Engineer: The target is an EVE domain from Pseudomonadota.

Target sequence: MTRYWIAVACYEHVRIGREGGFMQVCHGKATPLKRLREGDIVAYYSPTERLGEKSPCQSFTSIGRVAGGEPYQVHMFDEFYPYRRDVVWFDAQVARLDHCWPD

Starting minibinder: MKNKILINLEGVLSEFKAEEIFNFIMDILKNPKLKKKRQAIIDILESDENLTLKELEKKYGKVFSKKELKKVKVIMELRLESYEEWKKEQ

Predicted complex (target, then binder):
Amino acid sequence: MTRYWIAVACYEHVRIGREGGFMQVCHGKATPLKRLREGDIVAYYSPTERLGEKSPCQSFTSIGRVAGGEPYQVHMFDEFYPYRRDVVWFDAQVARLDHCWPD
Amino acid sequence: MKNKILINLEGVLSEFKAEEIFNFIMDILKNPKLKKKRQAIIDILESDENLTLKELEKKYGKVFSKKELKKVKVIMELRLESYEEWKKEQ
Repeated sequence: MTRYWIAVACYEHVRIGREGGFMQVCHGKATPLKRLREGDIVAYYSPTERLGEKSPCQSFTSIGRVAGGEPYQVHMFDEFYPYRRDVVWFDAQVARLDHCWPD
Repeated sequence: MKNKILINLEGVLSEFKAEEIFNFIMDILKNPKLKKKRQAIIDILESDENLTLKELEKKYGKVFSKKELKKVKVIMELRLESYEEWKKEQ
């Protein structure tokens, strides 16, 4: 049975994940990502465009299907070593998210 | 703000399947004519409130039907459950 998840992240982080075919949640924690299973549906909700800024987005900004594999750790910058999980992100038109994207 | 939370739509016992809750949210957010419903969902997703069904009826009863308010209550419970899970992992 397909499970459904909503992840919350600023739009900037969603775009990075879409370009790289992955997701991050909860400040880069591994444990939440381990709850996901291959084939689960994840939709991103983005309250803001950038983290820590008053730049409202308030839109669902991506939807995709969790890929196989386990969470893996990367170095992004400075002392930030988040965990990621691979996701096959759907095109906005196919997922009917096009009016939820900022103009 | 509770950004970076991962919400499991099967995270509470409810009369609705997770797919029903997901589709309810997505249908509201995709329809530009549903501005009041859209704003209510946004407020709930970004709020720490824990309202009873009666309190939700007082606050959103002119926005949602009684049937819809039951789904809204489930959404609120799912967000709160996900926040409690996040707190345990800090």

Analyst: All structures and binding effects here are computed predictions, not measurements.

Engineer: How does Leu45Tyr + Glu89Thr fare in the binder?

Analyst: It ranks worse, so the starting design remains the parent. Leu45 in helix 2 rests against target Tyr45, while Glu89 in helix 4 touches target Thr31 and Pro32 and forms a salt bridge with Arg35. Crowding by the larger tyrosine or loss of the charge pair could be responsible, but the candidate cannot be placed reliably on the target.

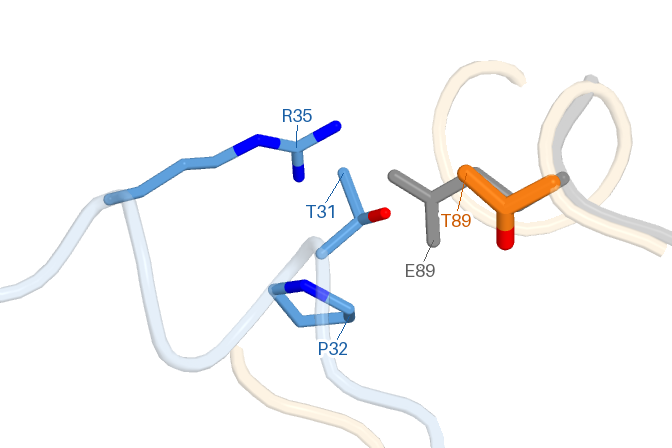
Glu89Thr, overlaid on the parent's pose near target Thr31, Pro32 and Arg35, with the old side chain gray, the new one orange and target residues blue. In every panel, a dashed line is a polar contact in that particular model; a bond that most other predictions lack is treated as absent in the text.

Engineer: What about Lys4Glu + Lys30Arg?

Analyst: That comes out far ahead in the prediction and becomes the parent. In the binder's opening loop, Lys4 makes only backbone hydrogen bonds, to target Val8 and Cys26. Glu4 keeps the Cys26 bond, meets target Ala9 and hydrogen-bonds to His13. Binder residue 30 lies against target Arg96 either way. The new contacts suggest Glu4 matters more, though neither change is tested alone.

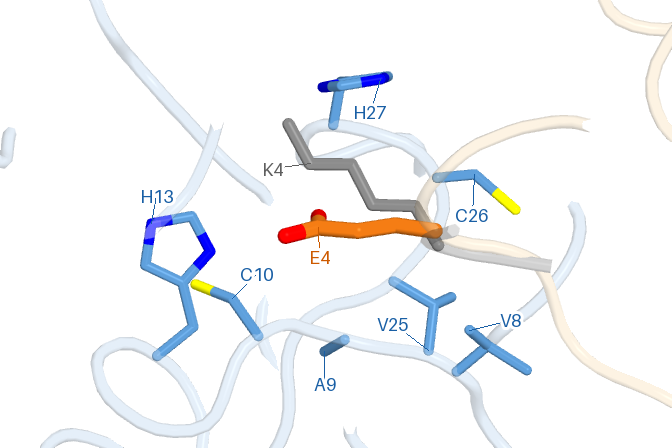
Lys4Glu with target Val8, Ala9, His13 and Cys26.

Engineer: And Lys2Ile + Glu85Gln?

Analyst: The pair is predicted to be beneficial and is carried forward. Binder residue 2 makes no lasting contact in either form. In helix 4, Glu85 has a salt bridge to target Arg35, whereas Gln85 simply rests against it. These contacts don't explain the gain.

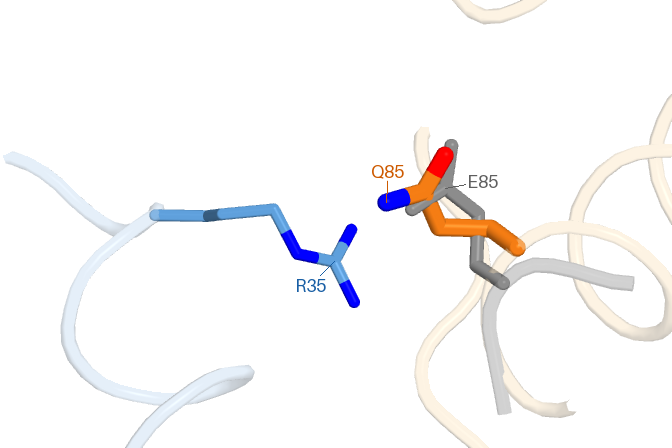
Glu85Gln beside target Arg35.

Engineer: What does Leu29Phe do?

Analyst: It ranks better, making this the new parent. Leu29 in binder helix 1 only grazes target Tyr45 and Phe60, while Phe29 settles against both. The larger ring probably fills out this aromatic patch, outweighing a lost hydrogen bond from binder Arg38 to the backbone of target Gln58. Binder Glu19 also gains a hydrogen bond to target Tyr4.

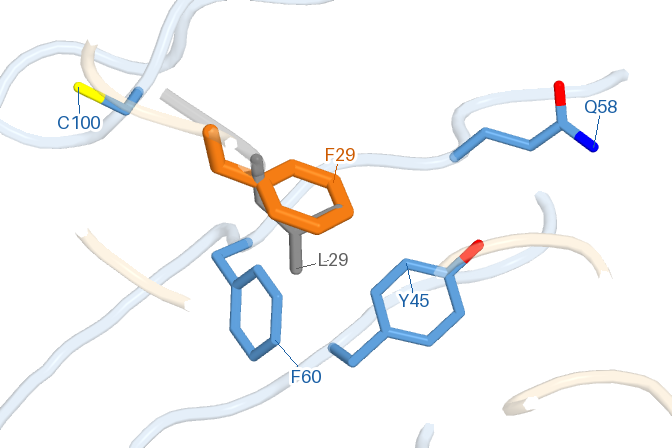
Leu29Phe with target Tyr45, Gln58 and Phe60.

Engineer: How about Glu4Val + Leu9Ile?

Analyst: It is predicted to be neutral, and the parent stays. Val4 leans on target His27, giving up Glu4's hydrogen bonds to His13 and the backbones of Cys26 and His27. Ile9 preserves leucine's backbone bond to target Tyr4 and its packing with Tyr4 and Ile6. Glu4's bonds therefore seem replaceable, perhaps offset by new packing such as binder Ile2 on target Val8.

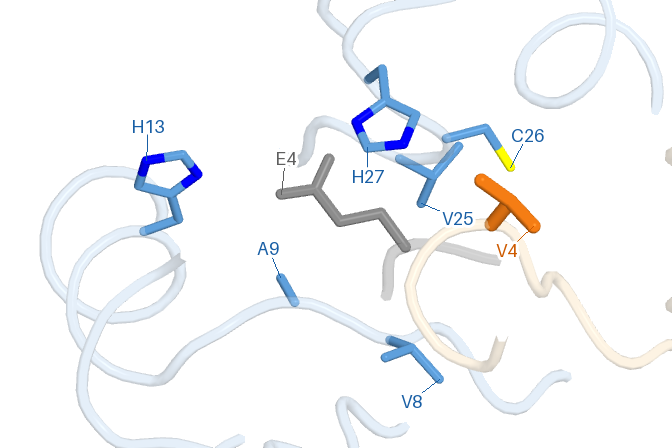
Glu4Val near target His13, Cys26 and His27.

Engineer: What happens with Ala18Trp + Phe22Val?

Analyst: It falls far behind the parent in the prediction. In binder helix 1, Ala18 touches target Tyr4, and Phe22 nestles among target Tyr4, Ile41, Ala43 and Ile63. No dependable binding arrangement emerges for the candidate. Valine may underfill that hydrophobic site, and tryptophan may be too bulky beside it.

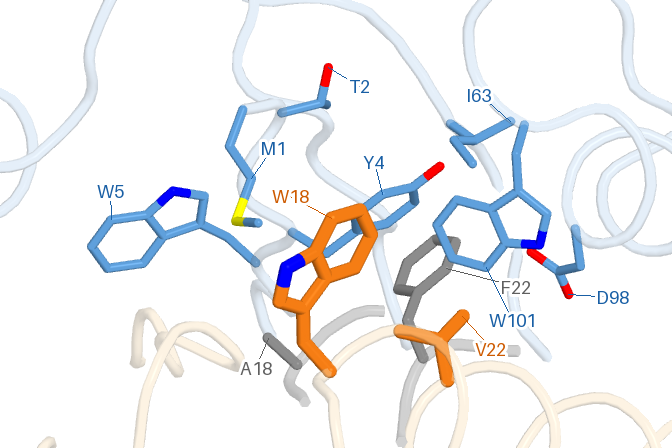
Ala18Trp + Phe22Val with target Tyr4, Trp5 and Ile63.

Engineer: And Ile7Val + Phe29Leu?

Analyst: This is expected to be a much weaker binder and is dropped. In the binder's strand, Val7 retains isoleucine's backbone bond and packing with target Ile6. Leu29, however, loses the ring's hold on target Tyr45 and Phe60. That fits the earlier gain from Phe29, although the smaller valine may add to the cost.

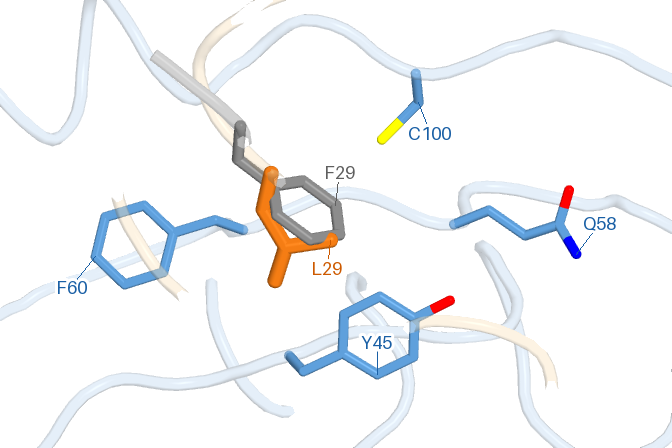
Phe29Leu beside target Tyr45 and Phe60.

Engineer: What about Phe29Arg?

Analyst: It ranks worse, so Phe29 stays. Arginine still reaches target Phe60 and adds a salt bridge to Asp98, but loses Tyr45. A charge pair apparently cannot replace a ring that spans both aromatic residues.

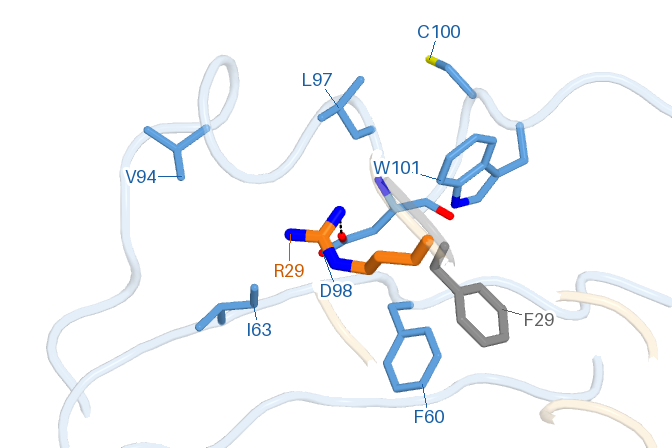
Phe29Arg with target Phe60 and Asp98.

Engineer: How does Leu6Tyr + Arg30Met compare?

Analyst: It is predicted to be deleterious and isn't kept. Leu6 in the binder's strand fits among target Trp5, Ala7, Pro32 and Leu36, whereas Tyr6 merely brushes Trp5 and Ile6. Binder residue 30 trades a glancing contact with target Cys100 for packing on Trp101. The likeliest cost is that tyrosine is too large or polar for leucine's site.

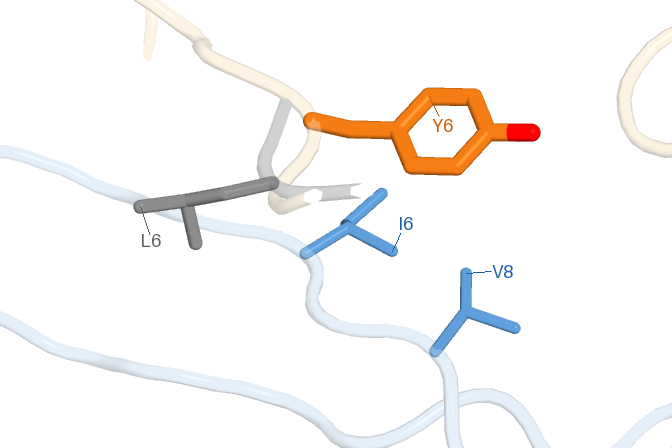
Leu6Tyr near target Ile6 and Val8, with the parent overlaid on the candidate's pose.

Engineer: What does Leu9Met do?

Analyst: It ranks about level with the parent, which is retained. Just past the binder's strand, methionine keeps leucine's backbone bond to target Tyr4 and its contacts with Tyr4 and Ile6, and also reaches Trp5. Together with the Ile9 candidate, this suggests several hydrophobic shapes fit here.

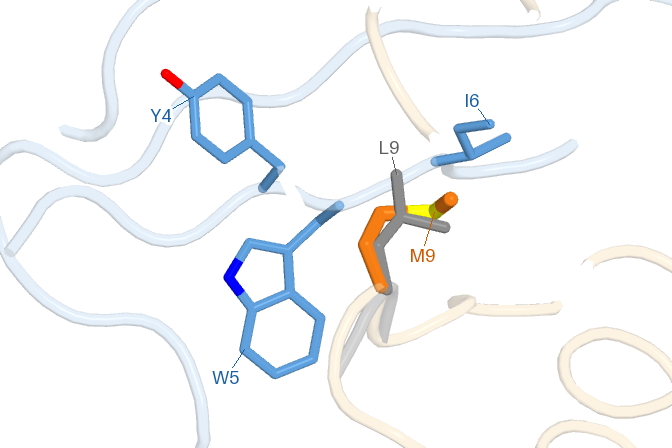
Leu9Met with target Tyr4, Trp5 and Ile6.

Engineer: And Arg30Asn + Glu89Gln?

Analyst: The prediction is essentially unchanged, so neither is adopted. Binder residue 30 goes from skimming target Cys100 to skimming Arg96. Gln89 stays against target Pro32 but loses Thr31 and the salt bridge to Arg35. That bridge looks dispensable in this parent, which weakens it as an explanation for the Leu45Tyr + Glu89Thr result.

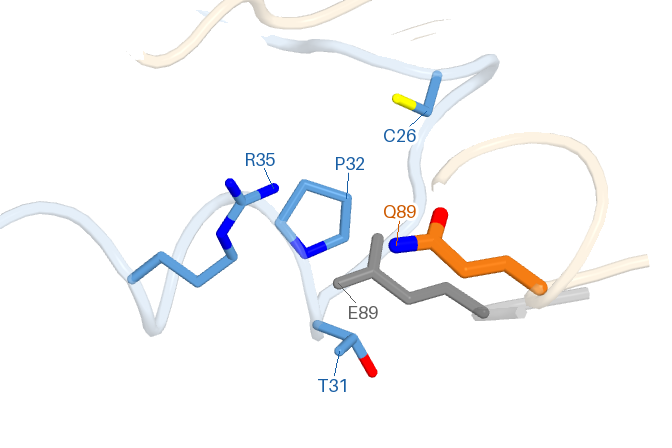
Glu89Gln near target Thr31, Pro32 and Arg35.

Engineer: How about Arg30Gln + Lys35Arg?

Analyst: Those are predicted to be neutral together, leaving the parent in place. Gln30 exchanges arginine's faint touch on target Cys100 for contact with Arg96 and a hydrogen bond to the Ala95 backbone. Binder residue 35, in helix 2, has no stable target partner either way. The new bond may only repay the cost of displacing water.

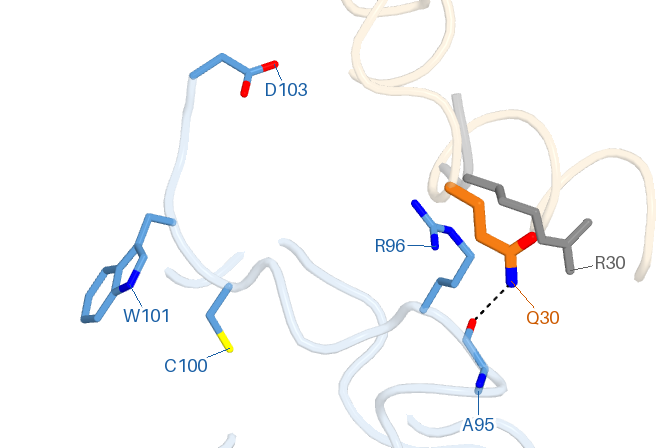
Arg30Gln with target Ala95, Arg96 and Cys100.

Engineer: What happens with Leu9Lys + Met26Leu?

Analyst: The candidate comes out behind in the prediction and is set aside. Lys9 loses leucine's backbone bond to target Tyr4 and its packing with Tyr4 and Ile6, and binder Glu4 shifts from its hydrogen-bond partners toward target Pro32 and Arg35. In helix 1, Leu26 keeps methionine's contact with target Phe60 and adds Ile63. A charge at hydrophobic position 9 plausibly disturbs the strand pairing, though its effect isn't isolated.

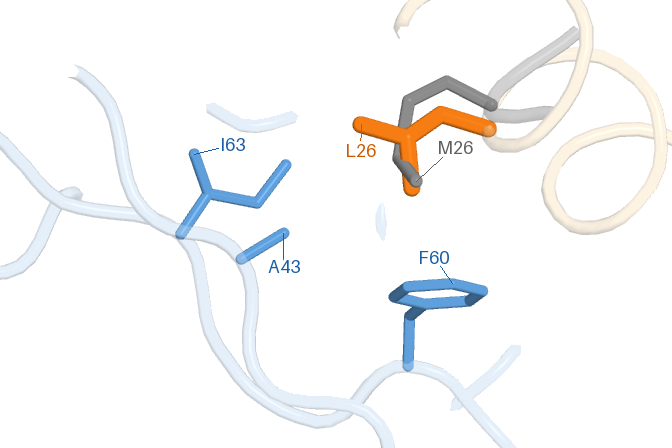
Met26Leu with target Ala43, Phe60 and Ile63.

Engineer: And Asn8Val?

Analyst: It ranks worse, so asparagine remains. Both side chains lie against target Trp5 from the binder's strand. Elsewhere, binder Glu10 gains a salt bridge to target Arg3, while Glu19 loses its bond to target Tyr4 and Gln85 leaves target Arg35. Both losses also occur in a neutral candidate, so the cause is unclear.

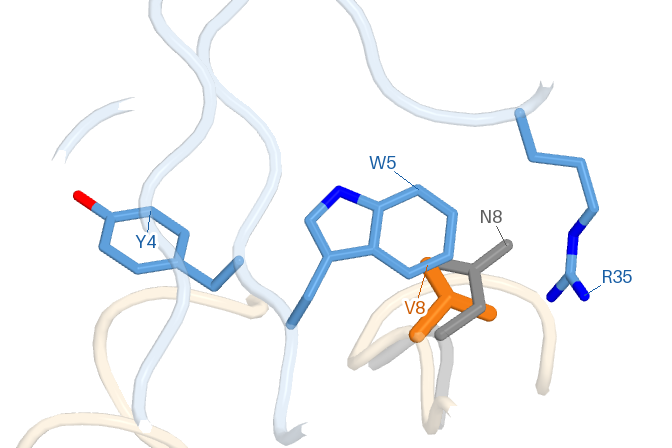
Asn8Val near target Tyr4, Trp5 and Arg35.

Engineer: What about Ile5Leu + Arg30Lys?

Analyst: It roughly ties in the prediction, and the parent stands. Leu5 reproduces isoleucine's backbone bond and packing with target Val8, though neighboring Glu4 loses its backbone bond to target Cys26. Lys30 gives up arginine's marginal contact with target Cys100. This again hints that Lys4Glu drove the earlier gain.

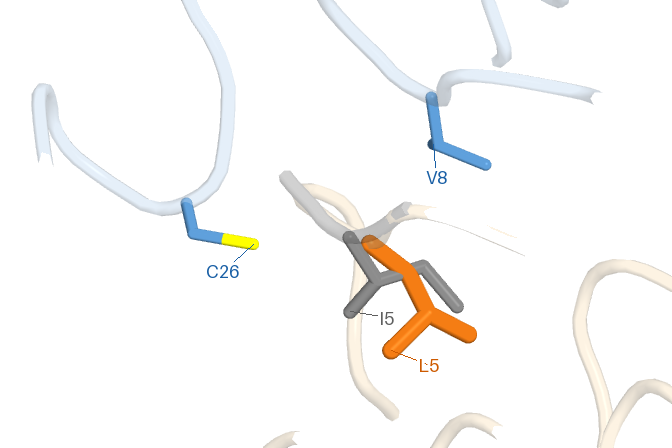
Ile5Leu beside target Val8 and Cys26.

Engineer: How does Ala18Gln + Phe22Ala fare?

Analyst: It ranks far worse and is discarded. Gln18 keeps alanine's contact with target Tyr4 and adds a hydrogen bond to its backbone, but Ala22 loses all of phenylalanine's packing with target Tyr4, Ile41, Ala43 and Ile63. Both candidates that shrink Phe22 suffer heavily, suggesting it is an anchor, although both also enlarge residue 18.

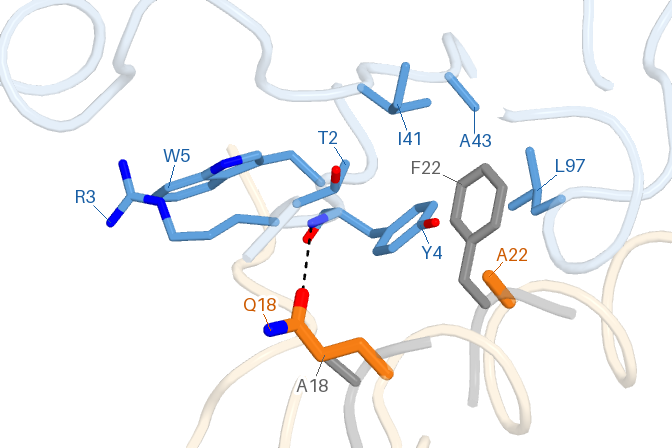
Ala18Gln + Phe22Ala with target Tyr4, Ile41 and Ala43.

Engineer: And Ala18Val + Lys35Glu?

Analyst: That is expected to be a weaker binder than the parent and isn't kept. Val18 touches target Tyr4 as alanine does, and binder residue 35 has no persistent contact with either charge. Extra bulk or the charge reversal might matter, but the contacts don't settle it.

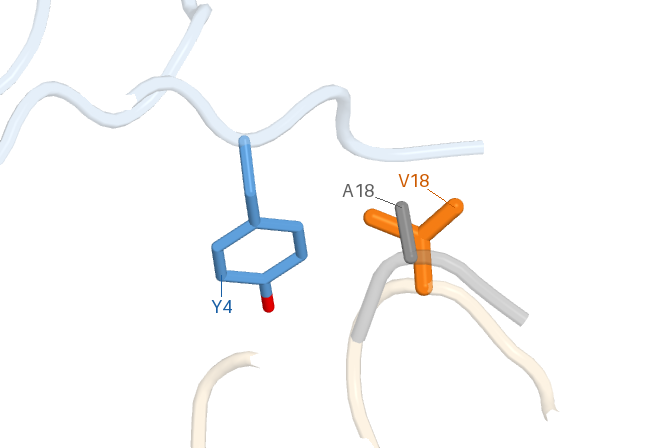
Ala18Val beside target Tyr4.

Engineer: Which design is best overall?

Analyst: The one carrying Lys2Ile + Lys4Glu + Leu29Phe + Lys30Arg + Glu85Gln. It ranks far better than the start, and its interface is confidently predicted.

Final sequence: MINEILINLEGVLSEFKAEEIFNFIMDIFRNPKLKKKRQAIIDILESDENLTLKELEKKYGKVFSKKELKKVKVIMELRLESYEQWKKEQ

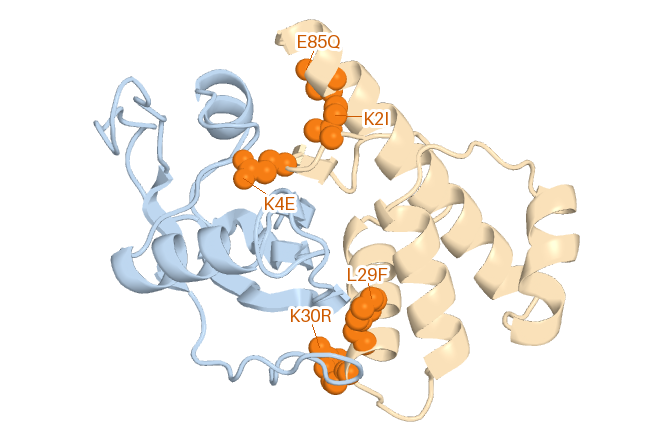
The final complex, with the target pale blue, the binder pale orange and side chains that differ from the start as orange spheres.

Engineer: What does this target want from a binder?

Analyst: The predictions favor an extended segment whose backbone pairs binder residues 5, 7 and 9 with target Val8, Ile6 and Tyr4. Its side chains are mostly hydrophobic: isoleucine or leucine at 5, leucine at 6, isoleucine at 7, and leucine, isoleucine or methionine at 9. Asparagine is preferred to valine at 8. Glutamate suits position 4, though valine appears tolerated.

They also favor two aromatic rings on binder helix 1, with Phe22 in the hydrophobic site beside target Tyr4, and Phe29 across target Tyr45 and Phe60. Binder Ile25, Met26, Ile42, Leu45 and Glu46 surround that second patch. Binder position 30 accepts several polar residues, and salt bridges to target Arg35 seem optional.

The predictions argue against leucine or arginine at binder position 29. Less certainly, because these changes come in pairs, they disfavor shrinking Phe22, enlarging Ala18, putting tyrosine at 6 or 45, and putting lysine at 9.